The target is a bacterial DUF86 domain-containing protein.

Target sequence: MTNLMLIEDKISSIKKYLKILERYKKLSRKEIEQNIDLRGAVERYLYLVTQATIDLAETIIAYKKFRKPTTYSENFDILKEETVISTDLTKNMIDMAGFRNIMTHDYDKLDYKKIYDVLKNKLTDIEKFVKSVSKYLSI

Starting minibinder sequence: MSPEEAERAARLISEEYPGLTPEQVEMLRQILEHGLGSDEGVEIREQLLDQMTEEDADAFFAGLFAGLRRFAAQ

The predicted pose of the binder on its target:
């Protein structure tokens, strides 16, 4: 698989996960909080979409042969340096990477209010990221 | 869910969204047994959704939510 095909595959995955999460946005906070299966699904898809977003950034950096990141969040700083994404979007994407890290490392500390906030209010940052990288790559 | 719970939930969901084939009902039961947020549940759901139009998927999710509400009420 070419690096560009890998980028396109990752974008497709992100869009798929966003579509699923959009369906879960129709649920109230109470419905998600009080149902372990619904909350589990929301948490899992938030993990998947945030992980896929980080993977996309890494793949673009490798494809364009930009400088090598030393941390997972540095991927977004590199994309900012190369003017792939704006300064404001960079900050939001670094925050998103921090949220993904909590989901994988400190799951017991994960607050349902934070989960719901990301579901309702922060997915647009991922949409903007995909649009920005797609424009940069003319895809 | 336990196997018994997954069977009951799948039945209730199938009542709310009757468009599933018998094979798709079994996929749904497996998703529920593994857990909606489990790796296995996500994988099987992606296979199930690949068999649907976006319109069918929207209706399926509405049925999923309605069925789970009924399941929780029991």
């Amino acid at each position: 698989m070419t690096n560009l095909m890998l980028i396109e595959d990752k974008i497709s995955s992100i869009k798929k996960y966003l579509k699923i999460l959009e369906r879960y946005k129709k649920l109230s906070r109470k419905e998600i909080e009080q149902n372990i299966d619904l909350r589990g699904a929301v948490e899992r898809y938030l993990y998947l979409v945030t992980q896929a977003t980080i993977d996309l950034a890494e793949t673009i950096i490798a494809y364009k042969k930009f400088r090598k990141p030393t941390t997972y969040s540095e991927n977004f700083d590199i994309l900012k340096e190369e003017t792939v994404i704006s300064t404001d979007l960079t900050k939001n994407m670094i925050d998103m990477a921090g949220f993904r890290n909590i989901m994988t490392h400190d799951y017991d500390k994960l607050d349902y209010k934070k989960i719901y906030d990301v579901l309702k209010n922060k997915l647009t940052d991922i949409e903007k990221f995909v649009k920005s990288v797609s424009k940069y790559l003319s895809i | 869910m336990s196997p018994e719970e997954a069977e009951r939930a799948a039945r209730l969901i199938s009542e709310e969204y009757p468009g599933l084939t018998p094979e798709q009902v079994e996929m749904l039961r497996q998703i529920l047994e593994h857990g909606l947020g489990s790796d296995e549940g996500v994988e099987i759901r992606e296979q199930l959704l690949d068999q649907m139009t976006e319109e069918d998927a929207d209706a399926f999710f509405a049925g999923l939510f309605a069925g789970l509400r009924r399941f929780a009420a029991q």

All structures and binding outcomes below were computed from models of the binder with its target, and none was measured.

## Variant 1: positions 39 and 46

Asp39Thr/Glu46Tyr had lower predicted affinity than the template, meaning the best design so far, here the starting binder. Both mutations lay in binder helix 3. Thr39 replaced a salt bridge to target Arg44 with a hydrogen bond, while Tyr46 gave up a salt bridge to target Lys16 and packed against Lys16, Tyr17, Ile20 and Tyr45. Removing two acids opposite basic residues may have cost more than the ring recovered.

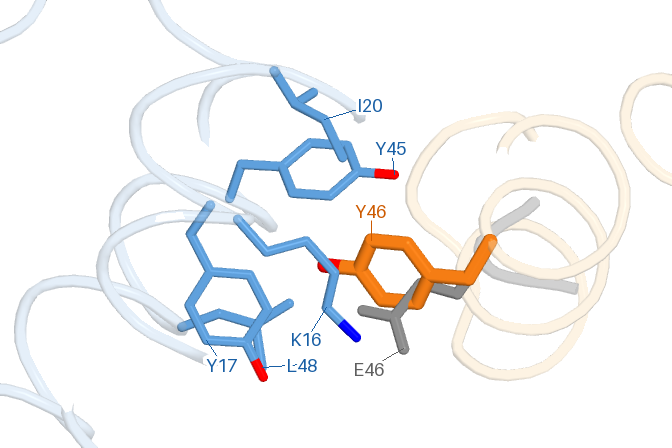
Glu46Tyr near target Lys16, Tyr17, Ile20, Tyr45 and Leu48, with the old side chain gray, the new one orange and target residues blue. Only one of the repeated predictions is pictured each time, with dashes for its possible hydrogen bonds; the text goes by what most predictions agree on, which may be fewer bonds.

## Variant 2: position 39

Introducing Asp39Glu left predicted affinity about the same, and the template was retained. The longer acid only grazed target Arg44, where aspartate had formed a salt bridge. That exact pairing therefore seemed dispensable, at least while the negative charge remained nearby.

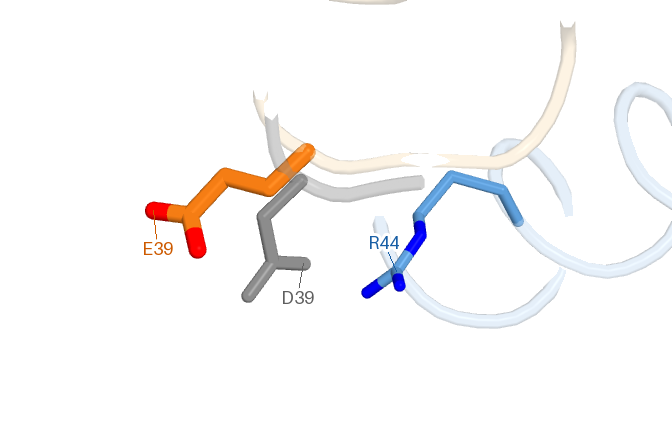
Asp39Glu beside target Arg44.

## Variant 3: position 61

The binding outlook for Phe61Gly was strongly negative, and the complex could not be modeled with confidence. In the template, this helix 4 ring lay against target Arg23 and Tyr24. Glycine removed that packing surface and also tends to destabilize helices, so both interface and fold may have suffered.

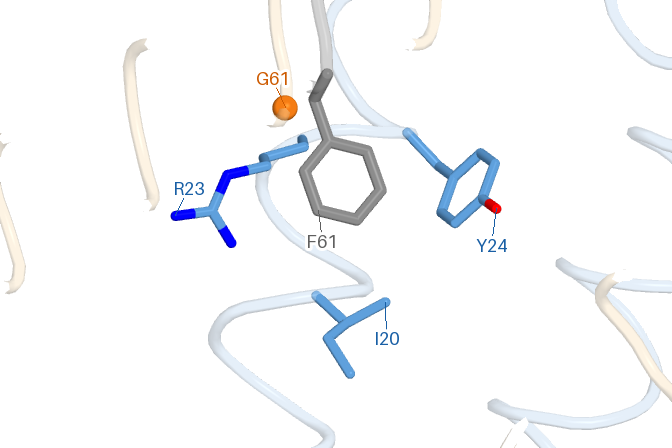
Phe61Gly with target Ile20, Arg23 and Tyr24.

## Variant 4: positions 54 and 68

With Glu54Asp/Leu68Tyr, the target was predicted to be held more tightly, and this variant became the template. In helix 4, the shorter Asp54 kept a salt bridge to target Lys19 but lost the one to Arg23. Tyr68 preserved leucine's packing on target Leu38, extended it to Asn35 and Asp37, and hydrogen-bonded to Asp37. Binder Phe65 also reached target Lys26. A ring with a polar tip plausibly suited the mixed surface opposite position 68, though neither mutation was tested alone.

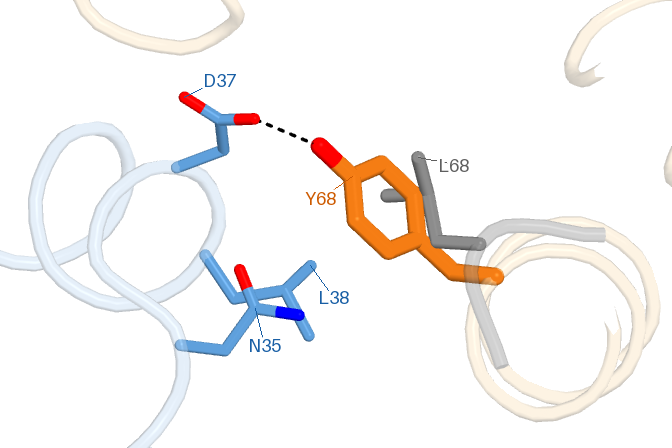
Leu68Tyr with target Asn35, Asp37 and Leu38.

## Variant 5: positions 46, 64 and 65

Glu46Leu/Leu64Phe/Phe65Val had higher predicted affinity than the template and replaced it. Leu46 packed on target Tyr17, and binder Asp50 took over the salt bridge to target Lys16, perhaps allowing a nonpolar contact without sacrificing the charge pair. Binder Arg45 moved its hydrogen bond from target Tyr45 to Tyr24.

The helix 4 contacts did not explain the gain. Position 64 merely exchanged a marginal contact with target Tyr24 for one with Leu38. Val65 touched only target Leu27, whereas phenylalanine had also covered Arg23, Tyr24, Lys26 and Leu38.

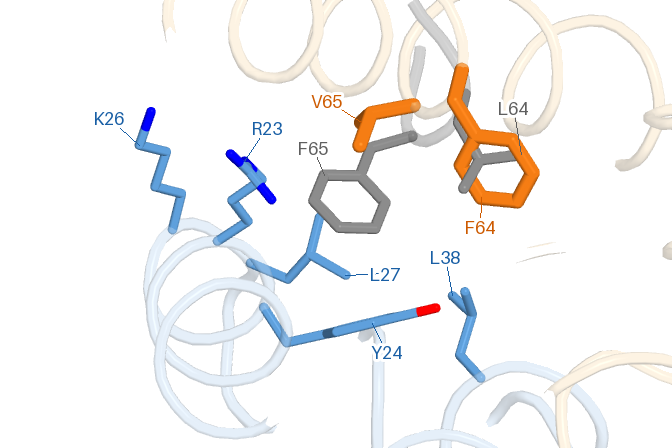
Phe65Val and Leu64Phe with target Arg23, Tyr24, Lys26, Leu27 and Leu38.

## Variant 6: position 65

Introducing Val65Leu increased predicted affinity, and the mutation was carried forward. Leucine kept the contact with target Leu27 and reached Lys26 as well. Binder Arg69 gained a hydrogen bond to the backbone of that lysine, and binder Val42 packed on target Arg44. Leucine's longer reach and greater helix propensity could both have helped.

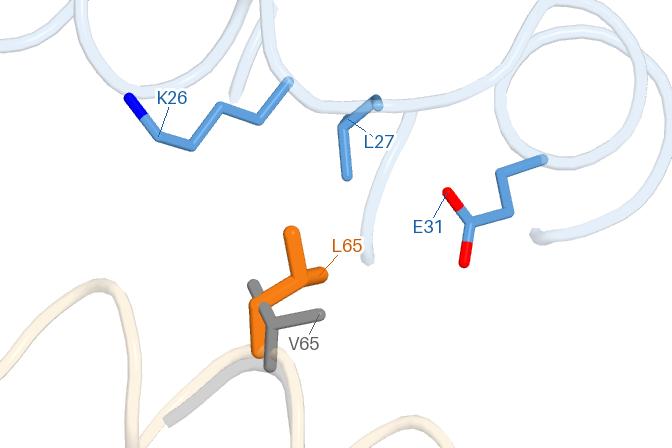
Val65Leu with target Lys26, Leu27 and Glu31.

## Variant 7: positions 25, 36 and 65

For Val25Ile/Leu36Val/Leu65Val, the binding outlook was much poorer than for the template. Position 25, in helix 2, had no lasting target contact before or after. In the loop preceding helix 3, Val36 still met target Asp37 but no longer Leu38. Val65 lost target Lys26, as did the backbone hydrogen bond from binder Arg69. Shortening two interface leucines was the likely cause, but their shares could not be separated here.

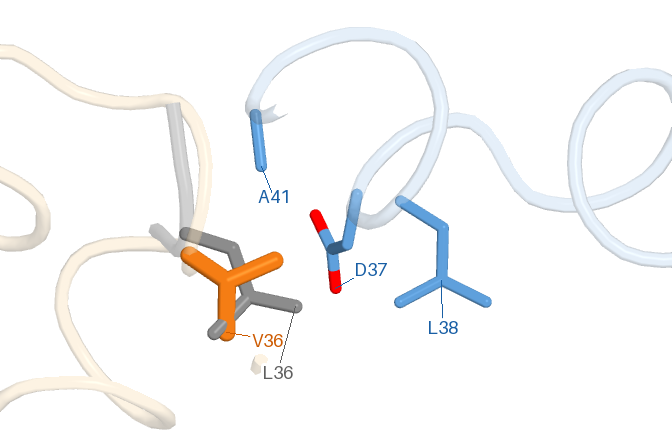
Leu36Val with target Asp37, Leu38 and Ala41.

## Variant 8: position 36

With Leu36Val alone, the predicted hold on the target was far weaker. Leucine had packed on target Asp37 and Leu38, while valine only brushed Tyr24, Asp37 and Ala41. Binder Tyr68 also lost a hydrogen bond that it made to target Asn35 in the template. The shorter, β-branched side chain apparently fitted this patch poorly, which could account for much of the previous variant's loss.

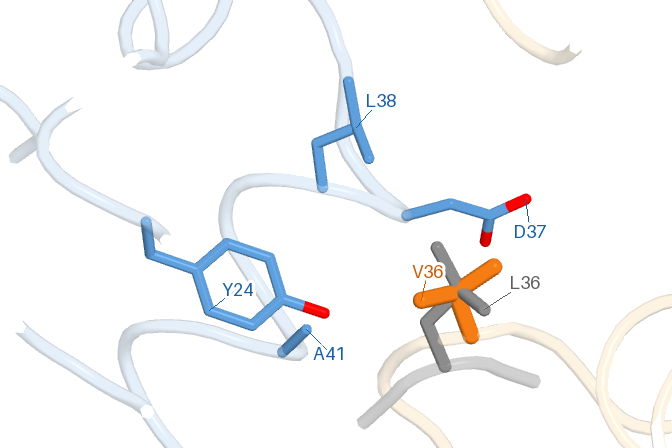
Leu36Val with target Tyr24, Asp37, Leu38 and Ala41.

## Variant 9: positions 43, 65 and 71

Glu43Ala/Leu65Val/Phe71Met was similar to the template in predicted affinity and was not adopted. Positions 43 and 71 made no persistent target contact in either form. Val65 again lost target Lys26, and binder Arg69 lost its backbone hydrogen bond. Meanwhile binder Leu36, Val42 and Arg45 gained packing on target Ala41, Leu48 and Tyr24, respectively. These shifts may have offset leucine's earlier advantage over valine.

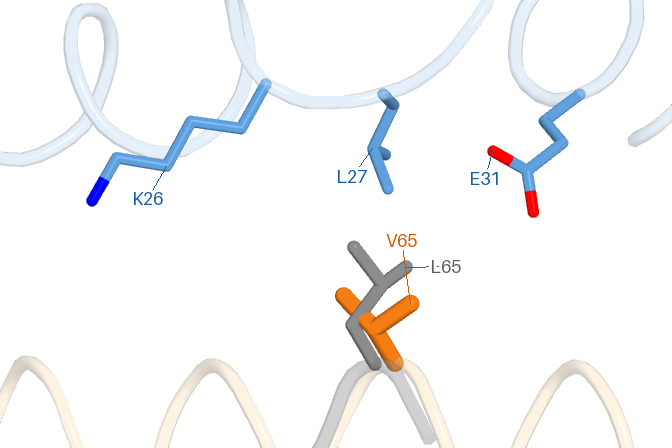
Leu65Val with target Lys26, Leu27 and Glu31.

## Variant 10: positions 36, 68 and 72

Introducing Leu36Tyr/Tyr68Thr/Ala72His sharply decreased predicted affinity and left no reliable binding arrangement. In the template, Leu36 and Tyr68 both packed on target Leu38, Tyr68 hydrogen-bonded to target Asn35 and Asp37, and Ala72 skimmed Asn35. All three mutations thus altered side-chain size around one patch, and any could have spoiled the fit.

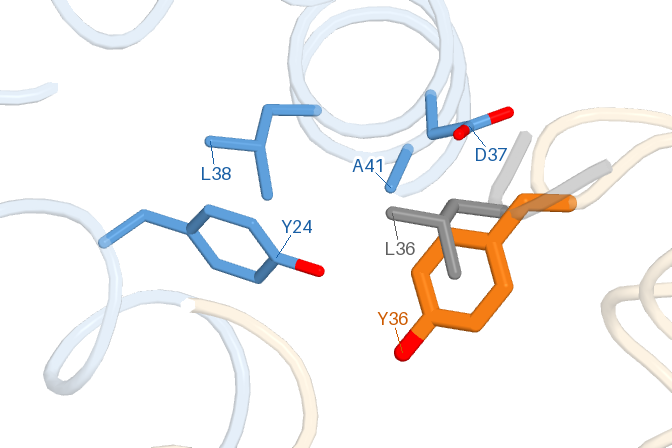
Leu36Tyr with target Tyr24, Asp37, Leu38 and Ala41.

## Variant 11: positions 58, 61 and 68

The binding outlook for Asp58Gln/Phe61Met/Tyr68Phe was markedly unfavorable. Neutral Gln58 lost the salt bridge to target Arg23, although Met61 still packed on Arg23 and Tyr24. Phe68 lay against target Asp37 and Leu38 but lacked the hydroxyl for hydrogen bonds to Asn35 and Asp37. Binder Leu36 and Leu65 also lost target Leu38 and Lys26, respectively. The missing polar interactions offered one explanation, but methionine could also have been a poor substitute for the ring.

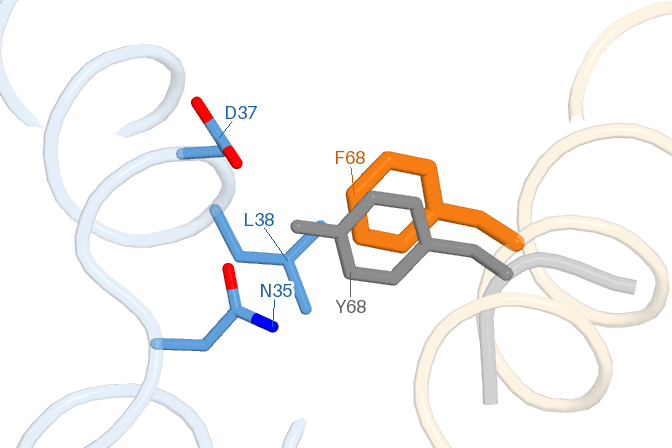
Tyr68Phe with target Asn35, Asp37 and Leu38.

## Variant 12: positions 8, 45 and 62

Arg8Leu/Arg45Phe/Ala62Asp was expected to hold the target more tightly and became the template. Position 8, in helix 1, stayed out of steady contact. Binder Phe45 gave up arginine's hydrogen bond to target Tyr24 and only lightly touched target Tyr45. Asp62, in helix 4, formed a salt bridge to target Lys26 where alanine had made no regular contact. Binder Leu46 gained packing on target Lys16, while binder Leu36 lost target Leu38.

All three mutations made the binder more negative, which may have suited a site rich in lysine and arginine. The new salt bridge was the most visible benefit, but was not isolated.

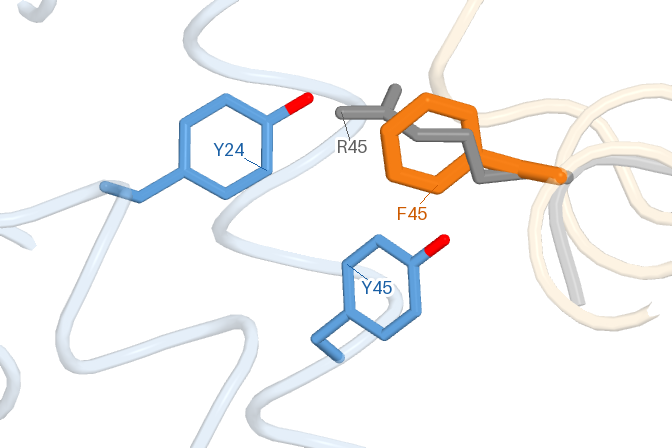
Arg45Phe with target Tyr24 and Tyr45.

## Variant 13: positions 36, 57 and 69

Leu36Phe/Ala57Lys/Arg69His had far lower predicted affinity than the template, with no dependable model of the complex. Phe36 added bulk where leucine had met target Asp37, and Lys57 put a positive charge where alanine had grazed target Arg23. His69 replaced an arginine that bound both target Glu31 and the Lys26 backbone. Crowding, repulsion and lost polar bonds were all possible causes.

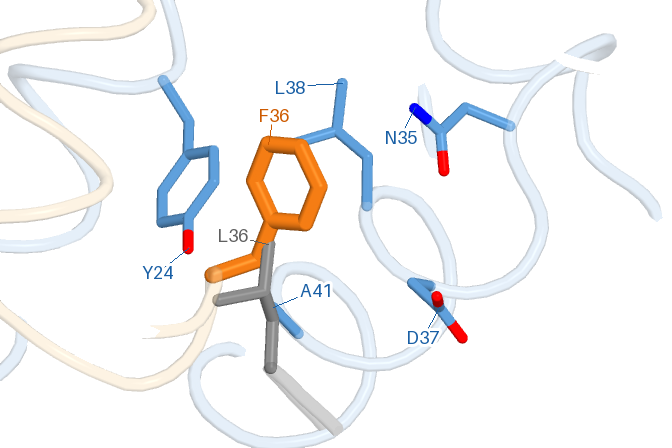
Leu36Phe with target Tyr24, Asn35, Asp37, Leu38 and Ala41.

## Variant 14: positions 36, 42 and 68

Introducing Leu36Gly/Val42Ile/Tyr68Leu greatly reduced predicted affinity. Gly36 made only glancing contact with target Asp37, Gly40 and Ala41. Ile42 packed on target Arg44 and Tyr45 as valine had, and Leu68 still met target Leu38. Binder Arg69 lost its hydrogen bond to the target Lys26 backbone. Given the earlier sensitivity of position 36, removing its side chain was the leading suspect.

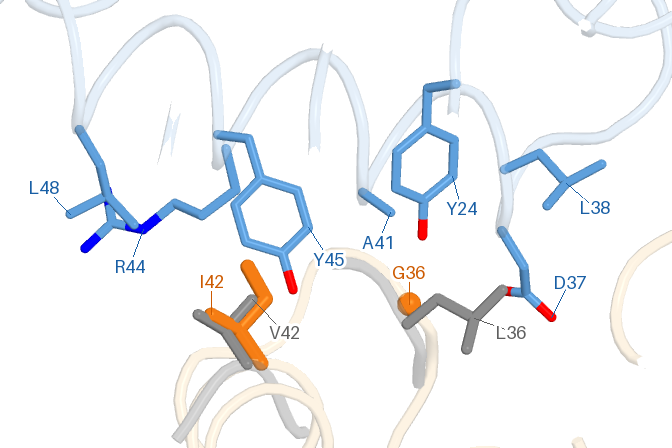
Val42Ile and Leu36Gly with target Tyr24, Asp37, Leu38, Ala41, Arg44, Tyr45 and Leu48.

## Variant 15: positions 36, 39 and 61

The binding outlook for Leu36Tyr/Asp39Ser/Phe61Met was decidedly worse. Tyr36 spread beyond target Asp37 to Tyr24, Leu38 and Ala41, while Ser39 lost the salt bridge to target Arg44. Met61 shifted from target Tyr24 toward Lys19 and Ile20, keeping Arg23. Binder Asp58 gained a salt bridge to target Lys19, but binder Asp62, Leu65 and Arg69 all lost target Lys26. Helix 4 seemed to have been displaced, at a cost that broader packing elsewhere did not repay.

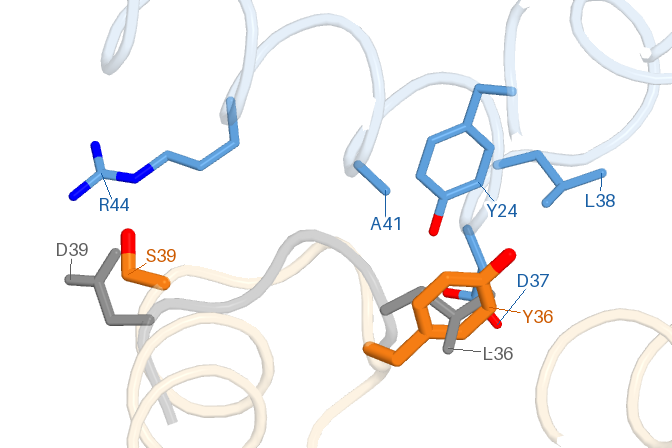
Leu36Tyr and Asp39Ser with target Tyr24, Asp37, Leu38, Ala41 and Arg44.

## Variant 16: position 65

With Leu65Phe, the target was predicted to be held about equally tightly, so leucine stayed. The ring kept target Lys26 and Leu27 and added Arg23 and Tyr24. This position evidently had room for an aromatic side chain, but the wider contact brought no clear benefit.

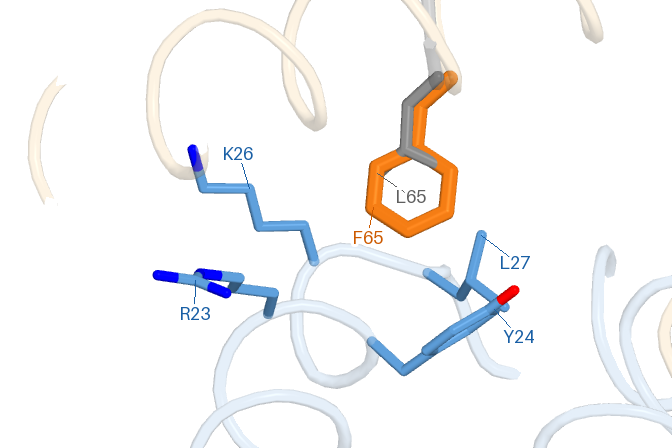
Leu65Phe with target Arg23, Tyr24, Lys26 and Leu27.

## Variant 17: positions 58, 61 and 69

Asp58Glu/Phe61Gln/Arg69His fell well below the template in predicted affinity, and its placement on the target was uncertain. Glu58 preserved the charge that had paired with target Arg23, but Gln61 put a polar amide where a ring had packed on Arg23 and Tyr24. Histidine, shorter and mostly neutral, was unlikely to reproduce arginine's bonds to target Glu31 and Lys26. No single mutation could be blamed.

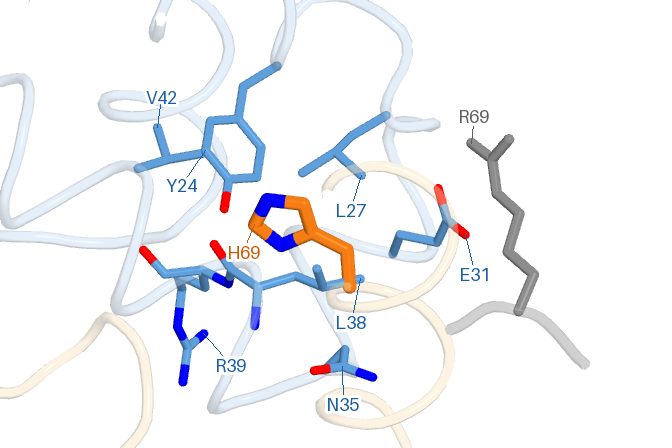
Arg69His, with the variant laid onto the template's pose, near target Tyr24, Leu27, Glu31, Asn35, Leu38, Arg39 and Val42.

## Variant 18: positions 42, 45 and 69

Introducing Val42Leu/Phe45Leu/Arg69Gln caused a large drop in predicted affinity, and no convincing complex emerged. Val42 had packed on target Arg44 and Tyr45, whereas binder Phe45 had made only slight contact with that tyrosine. Glutamine at 69 could not form a salt bridge with target Glu31. That loss was a plausible cause, as was a changed fit along helix 3.

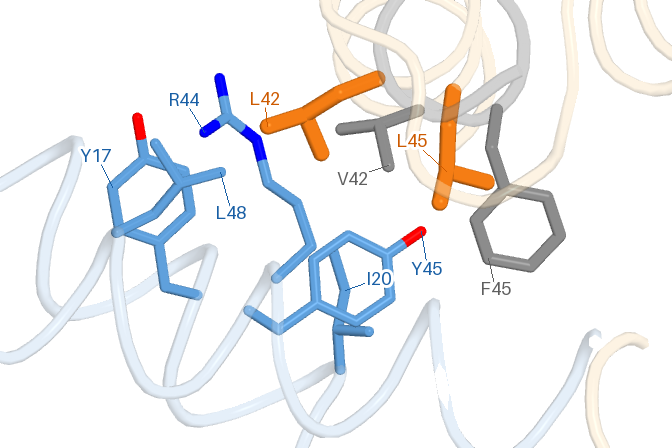
Val42Leu and Phe45Leu with target Tyr17, Ile20, Arg44, Tyr45 and Leu48.

## Variant 19: positions 58 and 65

The binding outlook for Asp58Pro/Leu65Phe was very poor, with no trustworthy bound structure. Because phenylalanine at 65, facing target Lys26 and Leu27, had been tolerated alone, Pro58 was the probable cause. It removed the acid that paired with target Arg23 and, lacking a backbone amide hydrogen, probably distorted helix 4.

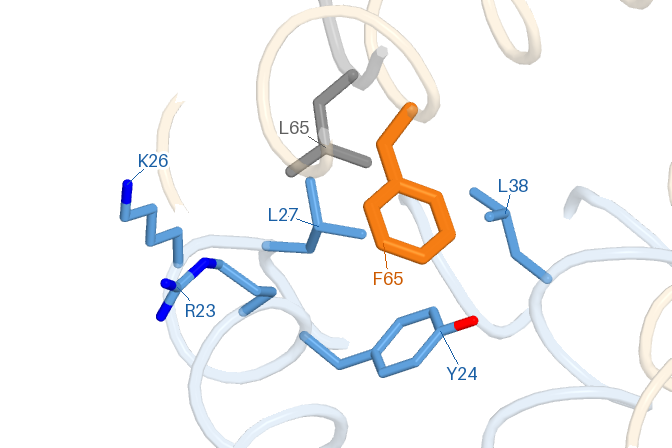
Leu65Phe with target Arg23, Tyr24, Lys26, Leu27 and Leu38.

## Final design and target preferences

Variant 12 was the best design overall, with a confidently modeled interface and far better predicted binding than the start. It carried Arg8Leu/Arg45Phe/Glu46Leu/Glu54Asp/Ala62Asp/Leu64Phe/Phe65Leu/Leu68Tyr.

Final sequence: MSPEEAELAARLISEEYPGLTPEQVEMLRQILEHGLGSDEGVEIFLQLLDQMTDEDADAFFDGFLAGYRRFAAQ

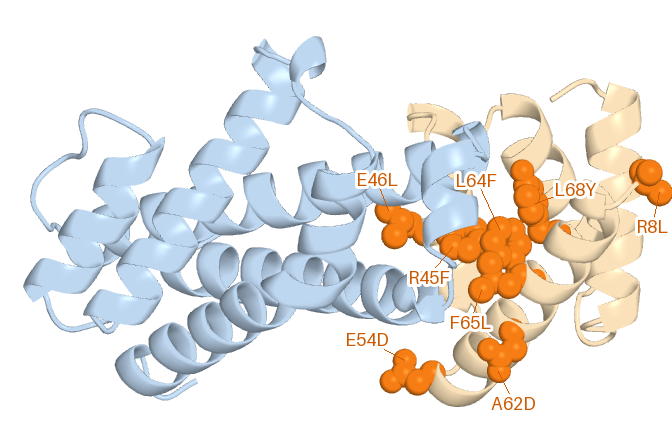
The final complex, with the target pale blue, the binder pale orange and side chains that differ from the start shown as orange spheres.

The predictions favored nonpolar packing from the binder's loop and helices 3 and 4. The clearest preferences were leucine at 36, against target Asp37, and phenylalanine at 61, against target Arg23 and Tyr24. Position 65 accepted leucine or phenylalanine over target Lys26 and Leu27. Tyrosine at 68, on target Leu38, was supported only by combined mutations. Along helix 3, binder Val42 covered target Arg44 and Tyr45, Leu46 covered Lys16 and Tyr17, and Leu49 covered Ile20.

Around this packing, the models favored complementary charges. Binder aspartates 39, 50, 58 and 62 paired with target Arg44, Lys16, Arg23 and Lys26, respectively, and glutamate also served at 39. Binder Arg69 bound target Glu31 and the Lys26 backbone.

The predictions argued against valine at 36, glycine at 61 and proline at 58. Every other replacement of Leu36 or Phe61, and every replacement of Asp58 or Arg69, also fared badly, though always alongside other mutations. They favored preserving these side chains and their charge pairs over simply adding bulk to touch more of the target.